# Nanobody variants against a polymer-forming cytoskeletal protein

The target is a polymer-forming cytoskeletal protein from Chloroflexota.

Target sequence: MFTSRKPDPWQRAATAQTVLAAQSSFNGTLRVEGSVRIEGACAGAVHATATIFVGSQAQVTATLQAQQVLIAGTVRANVQAQVVGLLSGAQVFGNITTREFSSEEDSSFQGELLLLE

Starting nanobody, numbered sequentially along the chain: EVQLVESGGGVVQPGGSLRLSCAASGFVISIRDMYWYRQAAGIERELIAAINPIGDTGYVDSVKGRFTISRDNSENTMYLQMNSLRAEDTGLYYCARARGFFRDFLGVSESDLSWGQGTLVTVSS

The predicted pose of the binder on its target:
Amino acid sequence: MFTSRKPDPWQRAATAQTVLAAQSSFNGTLRVEGSVRIEGACAGAVHATATIFVGSQAQVTATLQAQQVLIAGTVRANVQAQVVGLLSGAQVFGNITTREFSSEEDSSFQGELLLLE
Amino acid sequence: EVQLVESGGGVVQPGGSLRLSCAASGFVISIRDMYWYRQAAGIERELIAAINPIGDTGYVDSVKGRFTISRDNSENTMYLQMNSLRAEDTGLYYCARARGFFRDFLGVSESDLSWGQGTLVTVSS
């Protein structure tokens, strides 16, 4: 079977993504220029200059700081970003500091929401 | 329940413009990968434009520079601005959203998308 996908104009930006795989476990401070996708267990702190994606099976106890944090899995820590989005199934236990906050109906959030200007 | 409703299709002369809308309910459009596809008669549906939550966009070469995907988060609505329309742009235009959270928003399978019913665009002289 052949895929007729056009050349990806985003490939040079997307190839710098850091991925913590579903079978992995990380504890420490992670600093990335770019985006991070977390699919496994992650503790400590994660700092990204663009986006942190928390996958639906991820178990995150790391504090998260980025321009954007999108959560489909479980986060038990504080989150700081300009944009925070909770997808269906997300569970957040901690405080969220953000300029823009969106959540889908089947997400849950327990903690304080501090909206920045 | 997830719904996607396309509107804005119609009959237009070559060189004309249309703006398609995709009104979303049951989910938040700004935090999902979102797509426009089109289907001409007798041809497979093709991905023509996409936008991810970061605001990255992608376009098939045949529409690049003429079509612009955008969204209005306050209205939970996605748009496709179509300029300099050509006869080959005639077809049924669908909006779609990713049902999951995927590593590569441009490599999504059609089976992983939720679809609208489509809006017809006819470009005729």
């Amino acid at each position: 079977m052949f895929t007729s996908r056009k050349p990806d104009p985003w490939q040079r930006a997307a190839t710098a993504q850091t991925v913590l795989a579903a079978q992995s476990s990380f504890n420490g401070t992670l600093r990335v220029e770019g985006s991070v996708r977390i699919e496994g267990a992650c503790a400590g702190a994660v700092h990204a200059t663009a986006t942190i994606f928390v996958g639906s099976q991820a178990q995150v106890t790391a504090t998260l700081q980025a321009q954007q944090v999108l959560i489909a899995g479980t986060v038990r820590a504080n989150v700081q970003a300009q944009v925070v989005g909770l997808l269906s199934g997300a569970q957040v236990f901690g405080n969220i500091t953000t300029r823009e906050f969106s959540s889908e109906e089947d997400s849950s959030f327990q903690g304080e929401l501090l909206l920045l200007e | 329940e997830v719904q996607l409703v396309e509107s804005g299709g119609g009959v237009v002369q070559p060189g004309g413009s249309l703006r398609l809308s995709c009104a979303a309910s049951g989910f938040v459009i700004s935090i999902r990968d979102m797509y426009w596809y089109r289907q001409a008669a007798g041809i497979e549906r093709e991905l023509i434009a996409a936008i991810n939550p970061i605001g990255d966009t992608g376009y098939v070469d045949s529409v690049k520079g003429r079509f612009t995907i955008s969204r209005d988060n306050s209205e939970n609505t996605m748009y496709l601005q179509m300029n300099s329309l050509r006869a080959e742009d005639t077809g049924l235009y669908y909006c779609a959203r990713a049902r999951g959270f995927f590593r590569d928003f441009l490599g999504v399978s059609e089976s992983d998308l939720s679809w609208g019913q489509g809006t017809l665009v006819t470009v005729s002289s």

Every structure here is computed, and every effect reflects how a prediction model rates the interface rather than a measurement.

## The CDR1 contacts

Ser30→Arg in the binder's CDR1 raises predicted affinity over the starting design. Serine only grazes target Ser102, whereas arginine forms a salt bridge with target Glu100, hydrogen-bonds to Gln68 and rests against Val83. Its length and charge probably bring these partners within reach. This variant becomes the template, the best design so far and the base for further substitutions.

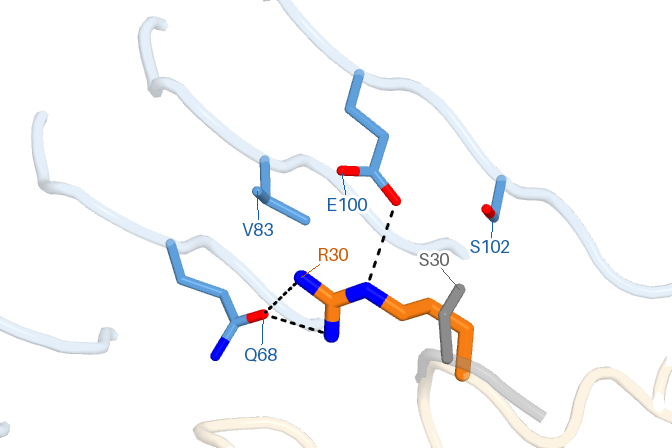
Ser30→Arg, with the old side chain in gray, the new one in orange, and target Gln68, Val83, Glu100 and Ser102 in blue. These views use one predicted model apiece and draw its polar contacts as dashes; the text counts only contacts that most of the models share.

Val28→Asn is predicted to be strongly deleterious. In the template, valine lies against target Glu104 and hydrogen-bonds to it through the backbone. With polar asparagine, the model cannot place the nanobody reliably, so the template keeps valine.

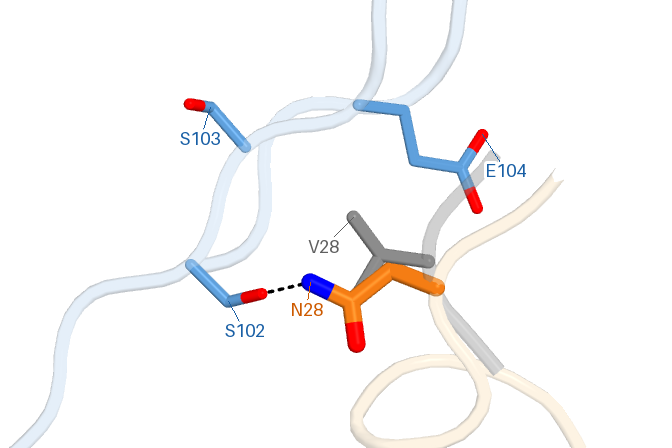
Val28→Asn beside target Ser102, Ser103 and Glu104.

With Arg30→Tyr, predicted affinity falls sharply. Tyrosine has no positive charge to pair with target Glu100, and its rigid ring may fit poorly between target Gln68 and Val83. No dependable binding mode emerges to confirm this, and arginine stays.

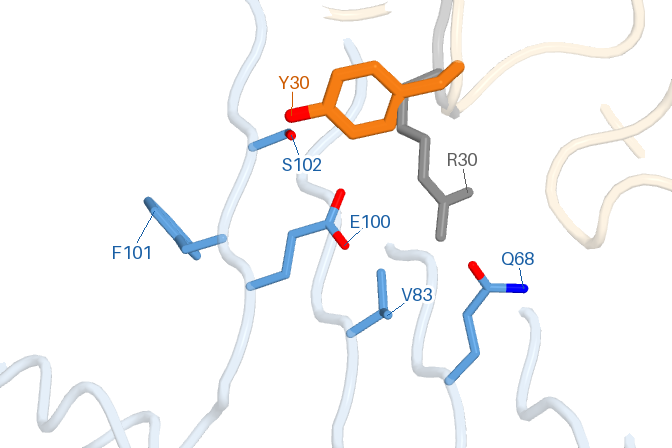
Arg30→Tyr laid onto the template's pose, near target Gln68, Val83 and Glu100.

## CDR3 alongside CDR1

Phe102→Ile in CDR3 outperforms the template in silico. Phenylalanine makes a backbone hydrogen bond to target Arg37, while isoleucine only brushes that residue, and binder Phe101 also loses its backbone bond to it. Meanwhile, target Arg12 switches its salt bridge from binder Asp56 to binder Asp104. These mixed changes do not clearly explain the gain. The substitution joins Arg30 in the template.

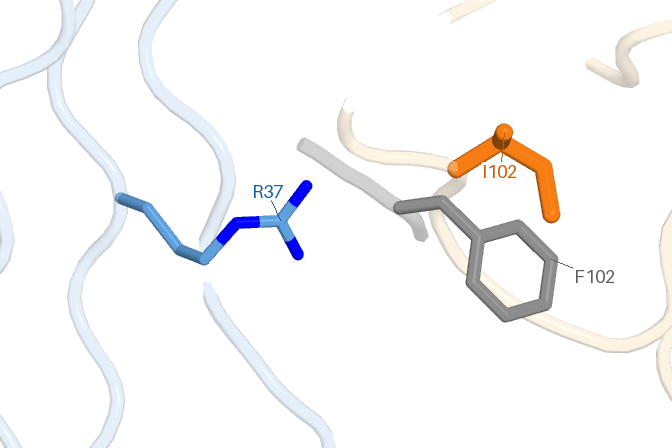
Phe102→Ile next to target Arg37.

Arg30→Lys reduces predicted binding and is not kept. Lysine preserves the salt bridge with target Glu100 but lacks arginine's contact with target Val83. Charge therefore seems to be only part of arginine's contribution, with packing supplying something more.

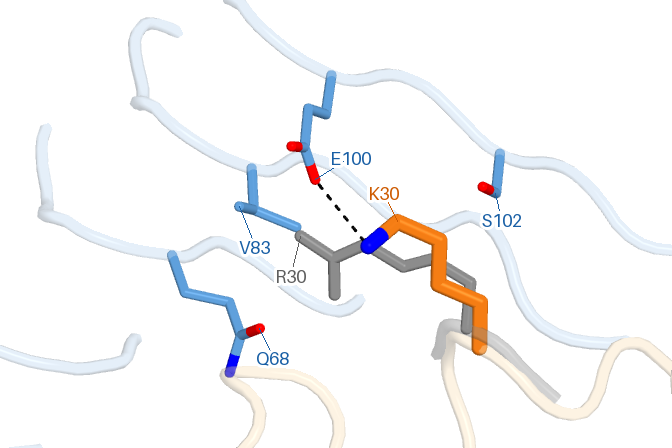
Arg30→Lys among target Gln68, Val83, Glu100 and Ser102.

Val28→Thr underperforms by a wide margin in silico. Threonine is nearly the shape of the valine that sits against target Glu104, yet the modelled complex becomes uncertain. Trading even one methyl group for a hydroxyl appears costly here, and valine remains.

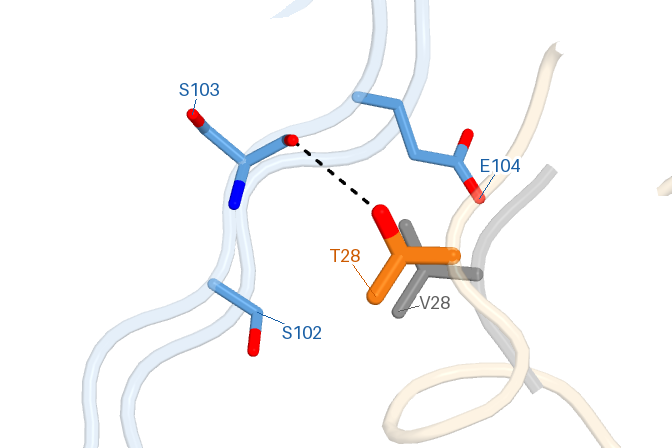
Val28→Thr with target Ser102, Ser103 and Glu104.

Predicted affinity drops steeply with Ile31→Gln. The template's isoleucine nestles among target Leu70, Gly85, Leu87 and Glu104, a largely nonpolar surface. A polar amide is probably a poor match for it, although the variant's placement is too uncertain to show new contacts. Isoleucine is retained.

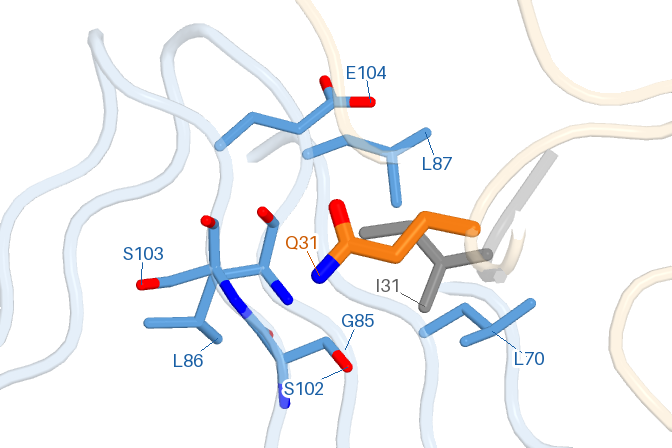
Ile31→Gln superimposed on the template's pose, with target Leu70, Gly85, Leu87 and Glu104.

Ile102→Val is predicted to be neutral. The smaller side chain comes with a backbone hydrogen bond to target Arg37, which isoleucine only skims. The nanobody also shifts, and its framework residue Leu47 loses contact with target Trp10. Gain and loss may cancel, and the template keeps isoleucine.

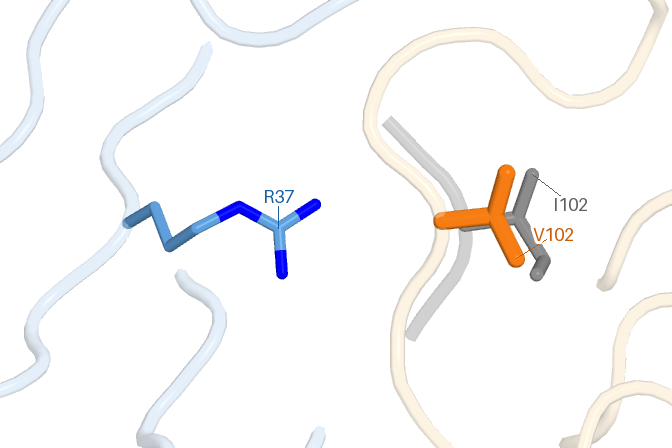
Ile102→Val beside target Arg37.

Arg32→His greatly reduces predicted binding. Arginine both leans on target Leu87 and forms a salt bridge with target Glu104. Histidine is shorter and mostly uncharged, so it probably cannot do both jobs. The model finds no convincing arrangement for the variant, which is set aside.

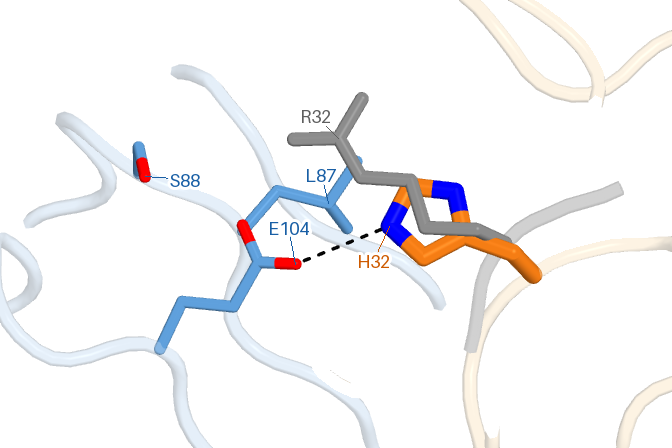
Arg32→His near target Leu87, Ser88 and Glu104.

For Val28→Lys, predicted affinity falls far below the template's. A positive charge might seem a good partner for target Glu104, but no trustworthy complex results, and valine stays. Together with asparagine and threonine, lysine suggests that this position needs a compact nonpolar side chain.

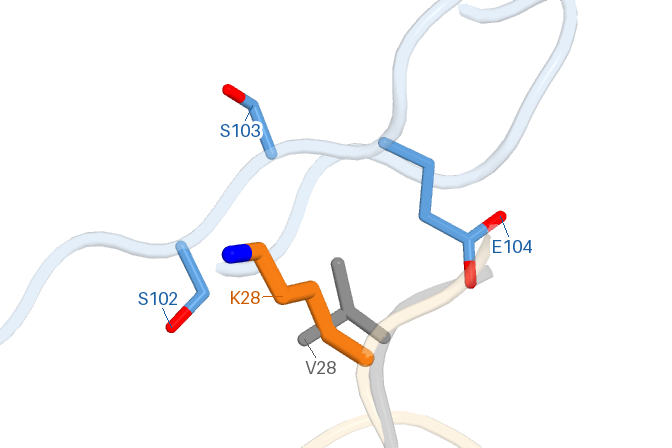
Val28→Lys alongside target Ser102, Ser103 and Glu104.

Arg32→Lys is predicted to be highly deleterious and is not adopted. The charge is conserved, but the model no longer settles on a binding mode. Arginine's reach and flat guanidinium group may be needed to engage target Glu104 while covering Leu87.

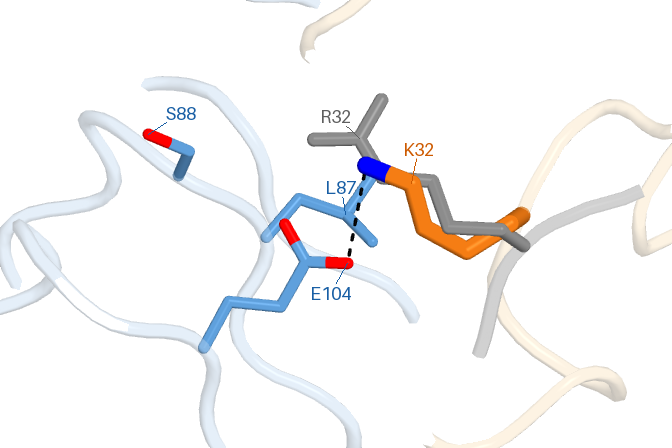
Arg32→Lys with target Leu87, Ser88 and Glu104.

## Around target Leu87 and Arg12

The binder substitution Phe101→Glu underperforms severely in silico. Phenylalanine covers a nonpolar patch formed by target Phe53, Gly55, Leu70, Ala72 and Leu87. Glutamate keeps only Gly55 from that set and turns to target Ser56, making hydrogen bonds that include one to its backbone. The nanobody moves, and binder Asp104 loses its salt bridge with target Arg12. The new polar bonds apparently cannot repay these losses, so phenylalanine stays.

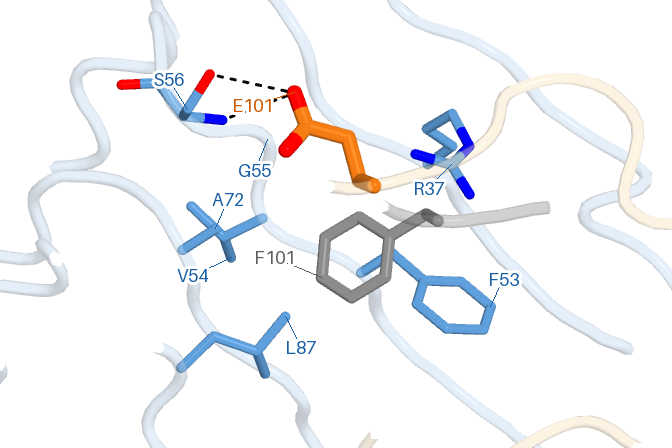
Binder Phe101→Glu among target Phe53, Gly55, Ser56, Ala72 and Leu87.

Predicted binding is essentially unchanged by Asp104→Glu in CDR3. Aspartate pairs with target Arg12, whereas the longer glutamate, in a shifted complex, makes only a glancing contact with target Thr15. That particular salt bridge thus seems dispensable. The template keeps aspartate.

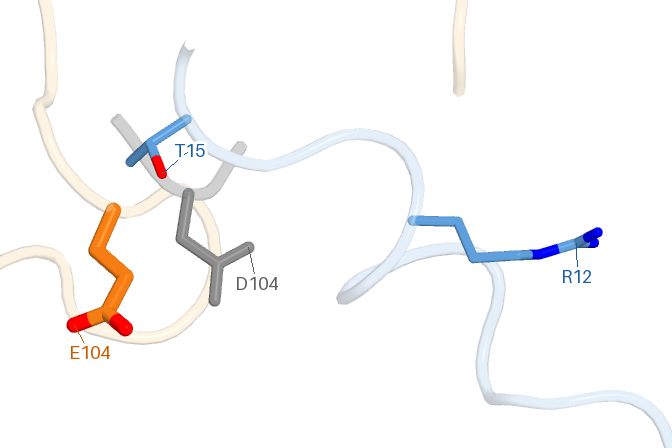
Binder Asp104→Glu near target Arg12 and Thr15.

Arg32→Tyr brings a large fall in predicted affinity. An aromatic ring could in principle lie on target Leu87, but it cannot replace the salt bridge to target Glu104, and the nanobody's placement becomes unreliable. Arginine remains, apparently offering a combination of shape and charge that histidine, lysine and tyrosine all lack.

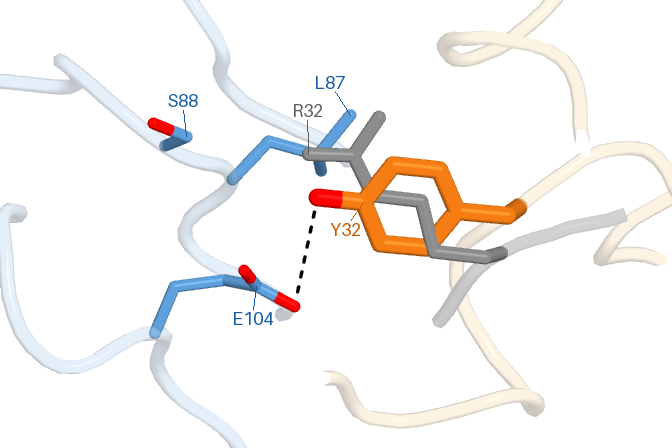
Arg32→Tyr beside target Leu87, Ser88 and Glu104.

Binder Asp104→Thr is predicted to be deleterious and is not carried forward. Threonine gives up the salt bridge with target Arg12 and finds no lasting partner. As the nanobody shifts, its Ala50 meets target Trp10 and its Phe101 meets target Arg37, while its Leu106 leaves Trp10. Since glutamate loses the same bridge at no evident cost, the cause may be the missing negative charge or the rearrangement around Trp10.

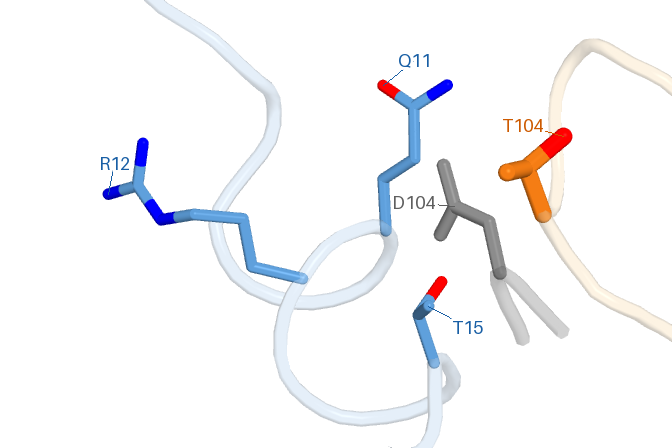
Binder Asp104→Thr with target Gln11, Arg12 and Thr15.

## The CDR2 contacts

Tyr59→Met leaves predicted affinity about level. Tyrosine lightly touches target Trp10, and methionine is similarly peripheral to target Pro9 and Trp10, which may explain the tolerance. Binder Arg30 regains its hydrogen bond to target Gln68, absent in the current template, without a clear benefit. Tyrosine is kept.

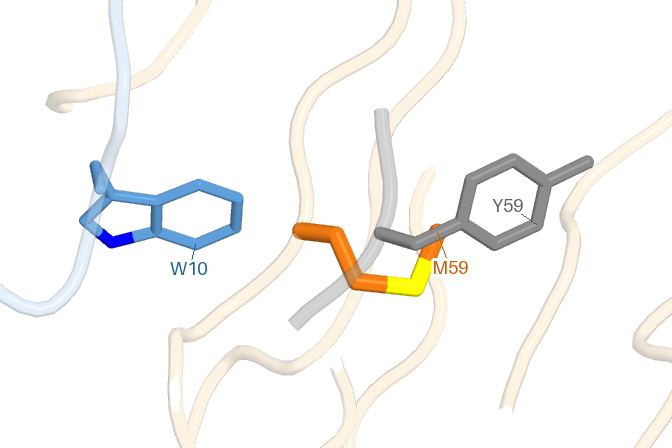
Tyr59→Met next to target Trp10.

With Ile54→Glu, predicted binding is greatly improved. Isoleucine hardly reaches target Thr51 and Gln68, while glutamate sits against Thr51 and hydrogen-bonds to both it and target Ser35. A carboxylate probably suits these two hydroxyl groups better than a hydrocarbon does. Binder Arg30 also recovers its bond to target Gln68, though the same recovery brings no clear gain with Tyr59→Met. Glu54 enters the template.

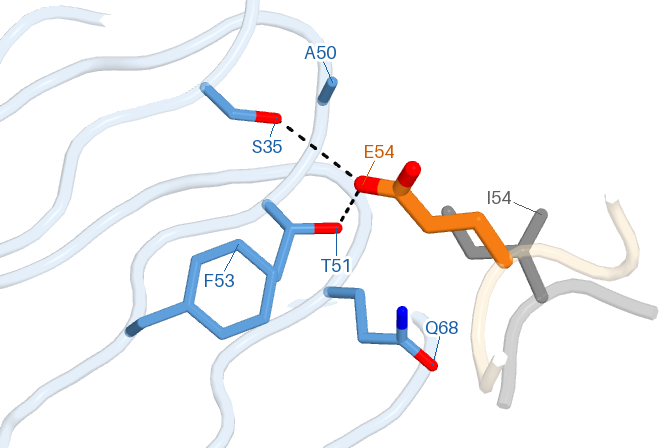
Ile54→Glu among target Ser35, Thr51, Phe53 and Gln68.

## The whole interface

The best design is Ser30→Arg + Ile54→Glu + Phe102→Ile. It far outperforms the starting nanobody in silico, and its interface is modelled with confidence.

Final sequence: EVQLVESGGGVVQPGGSLRLSCAASGFVIRIRDMYWYRQAAGIERELIAAINPEGDTGYVDSVKGRFTISRDNSENTMYLQMNSLRAEDTGLYYCARARGFIRDFLGVSESDLSWGQGTLVTVSS

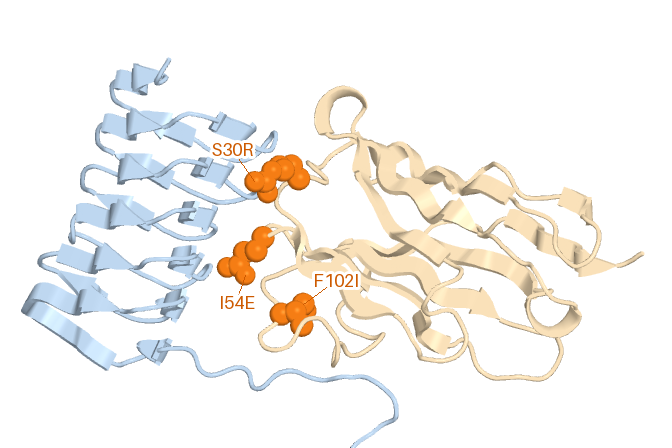
The final complex, with the target in pale blue, the nanobody in pale orange and the substituted side chains as orange spheres.

The predictions favor a nonpolar center, with binder Ile31 and Phe101 covering target Leu70 and Leu87, and binder Pro53 also resting on Leu70. Around it they favor well-matched polar groups: binder Arg30 for target Glu100 and Gln68, binder Arg32 for target Glu104, and binder Glu54 for the hydroxyls of target Ser35 and Thr51. Compact, nonpolar valine is preferred at binder position 28.

In the final model, binder Leu47, Val60 and Leu106 also contact target Trp10, and binder Lys64 hydrogen-bonds to target Gln11, though no variant tests these positions. There is predicted latitude for tyrosine or methionine at binder position 59, isoleucine or valine at 102, and either acidic residue at 104.

The predictions argue against polar or charged replacements at binder positions 28, 31 and 101, and against threonine in place of the acid at 104. They also disfavor replacing either CDR1 arginine, even with lysine.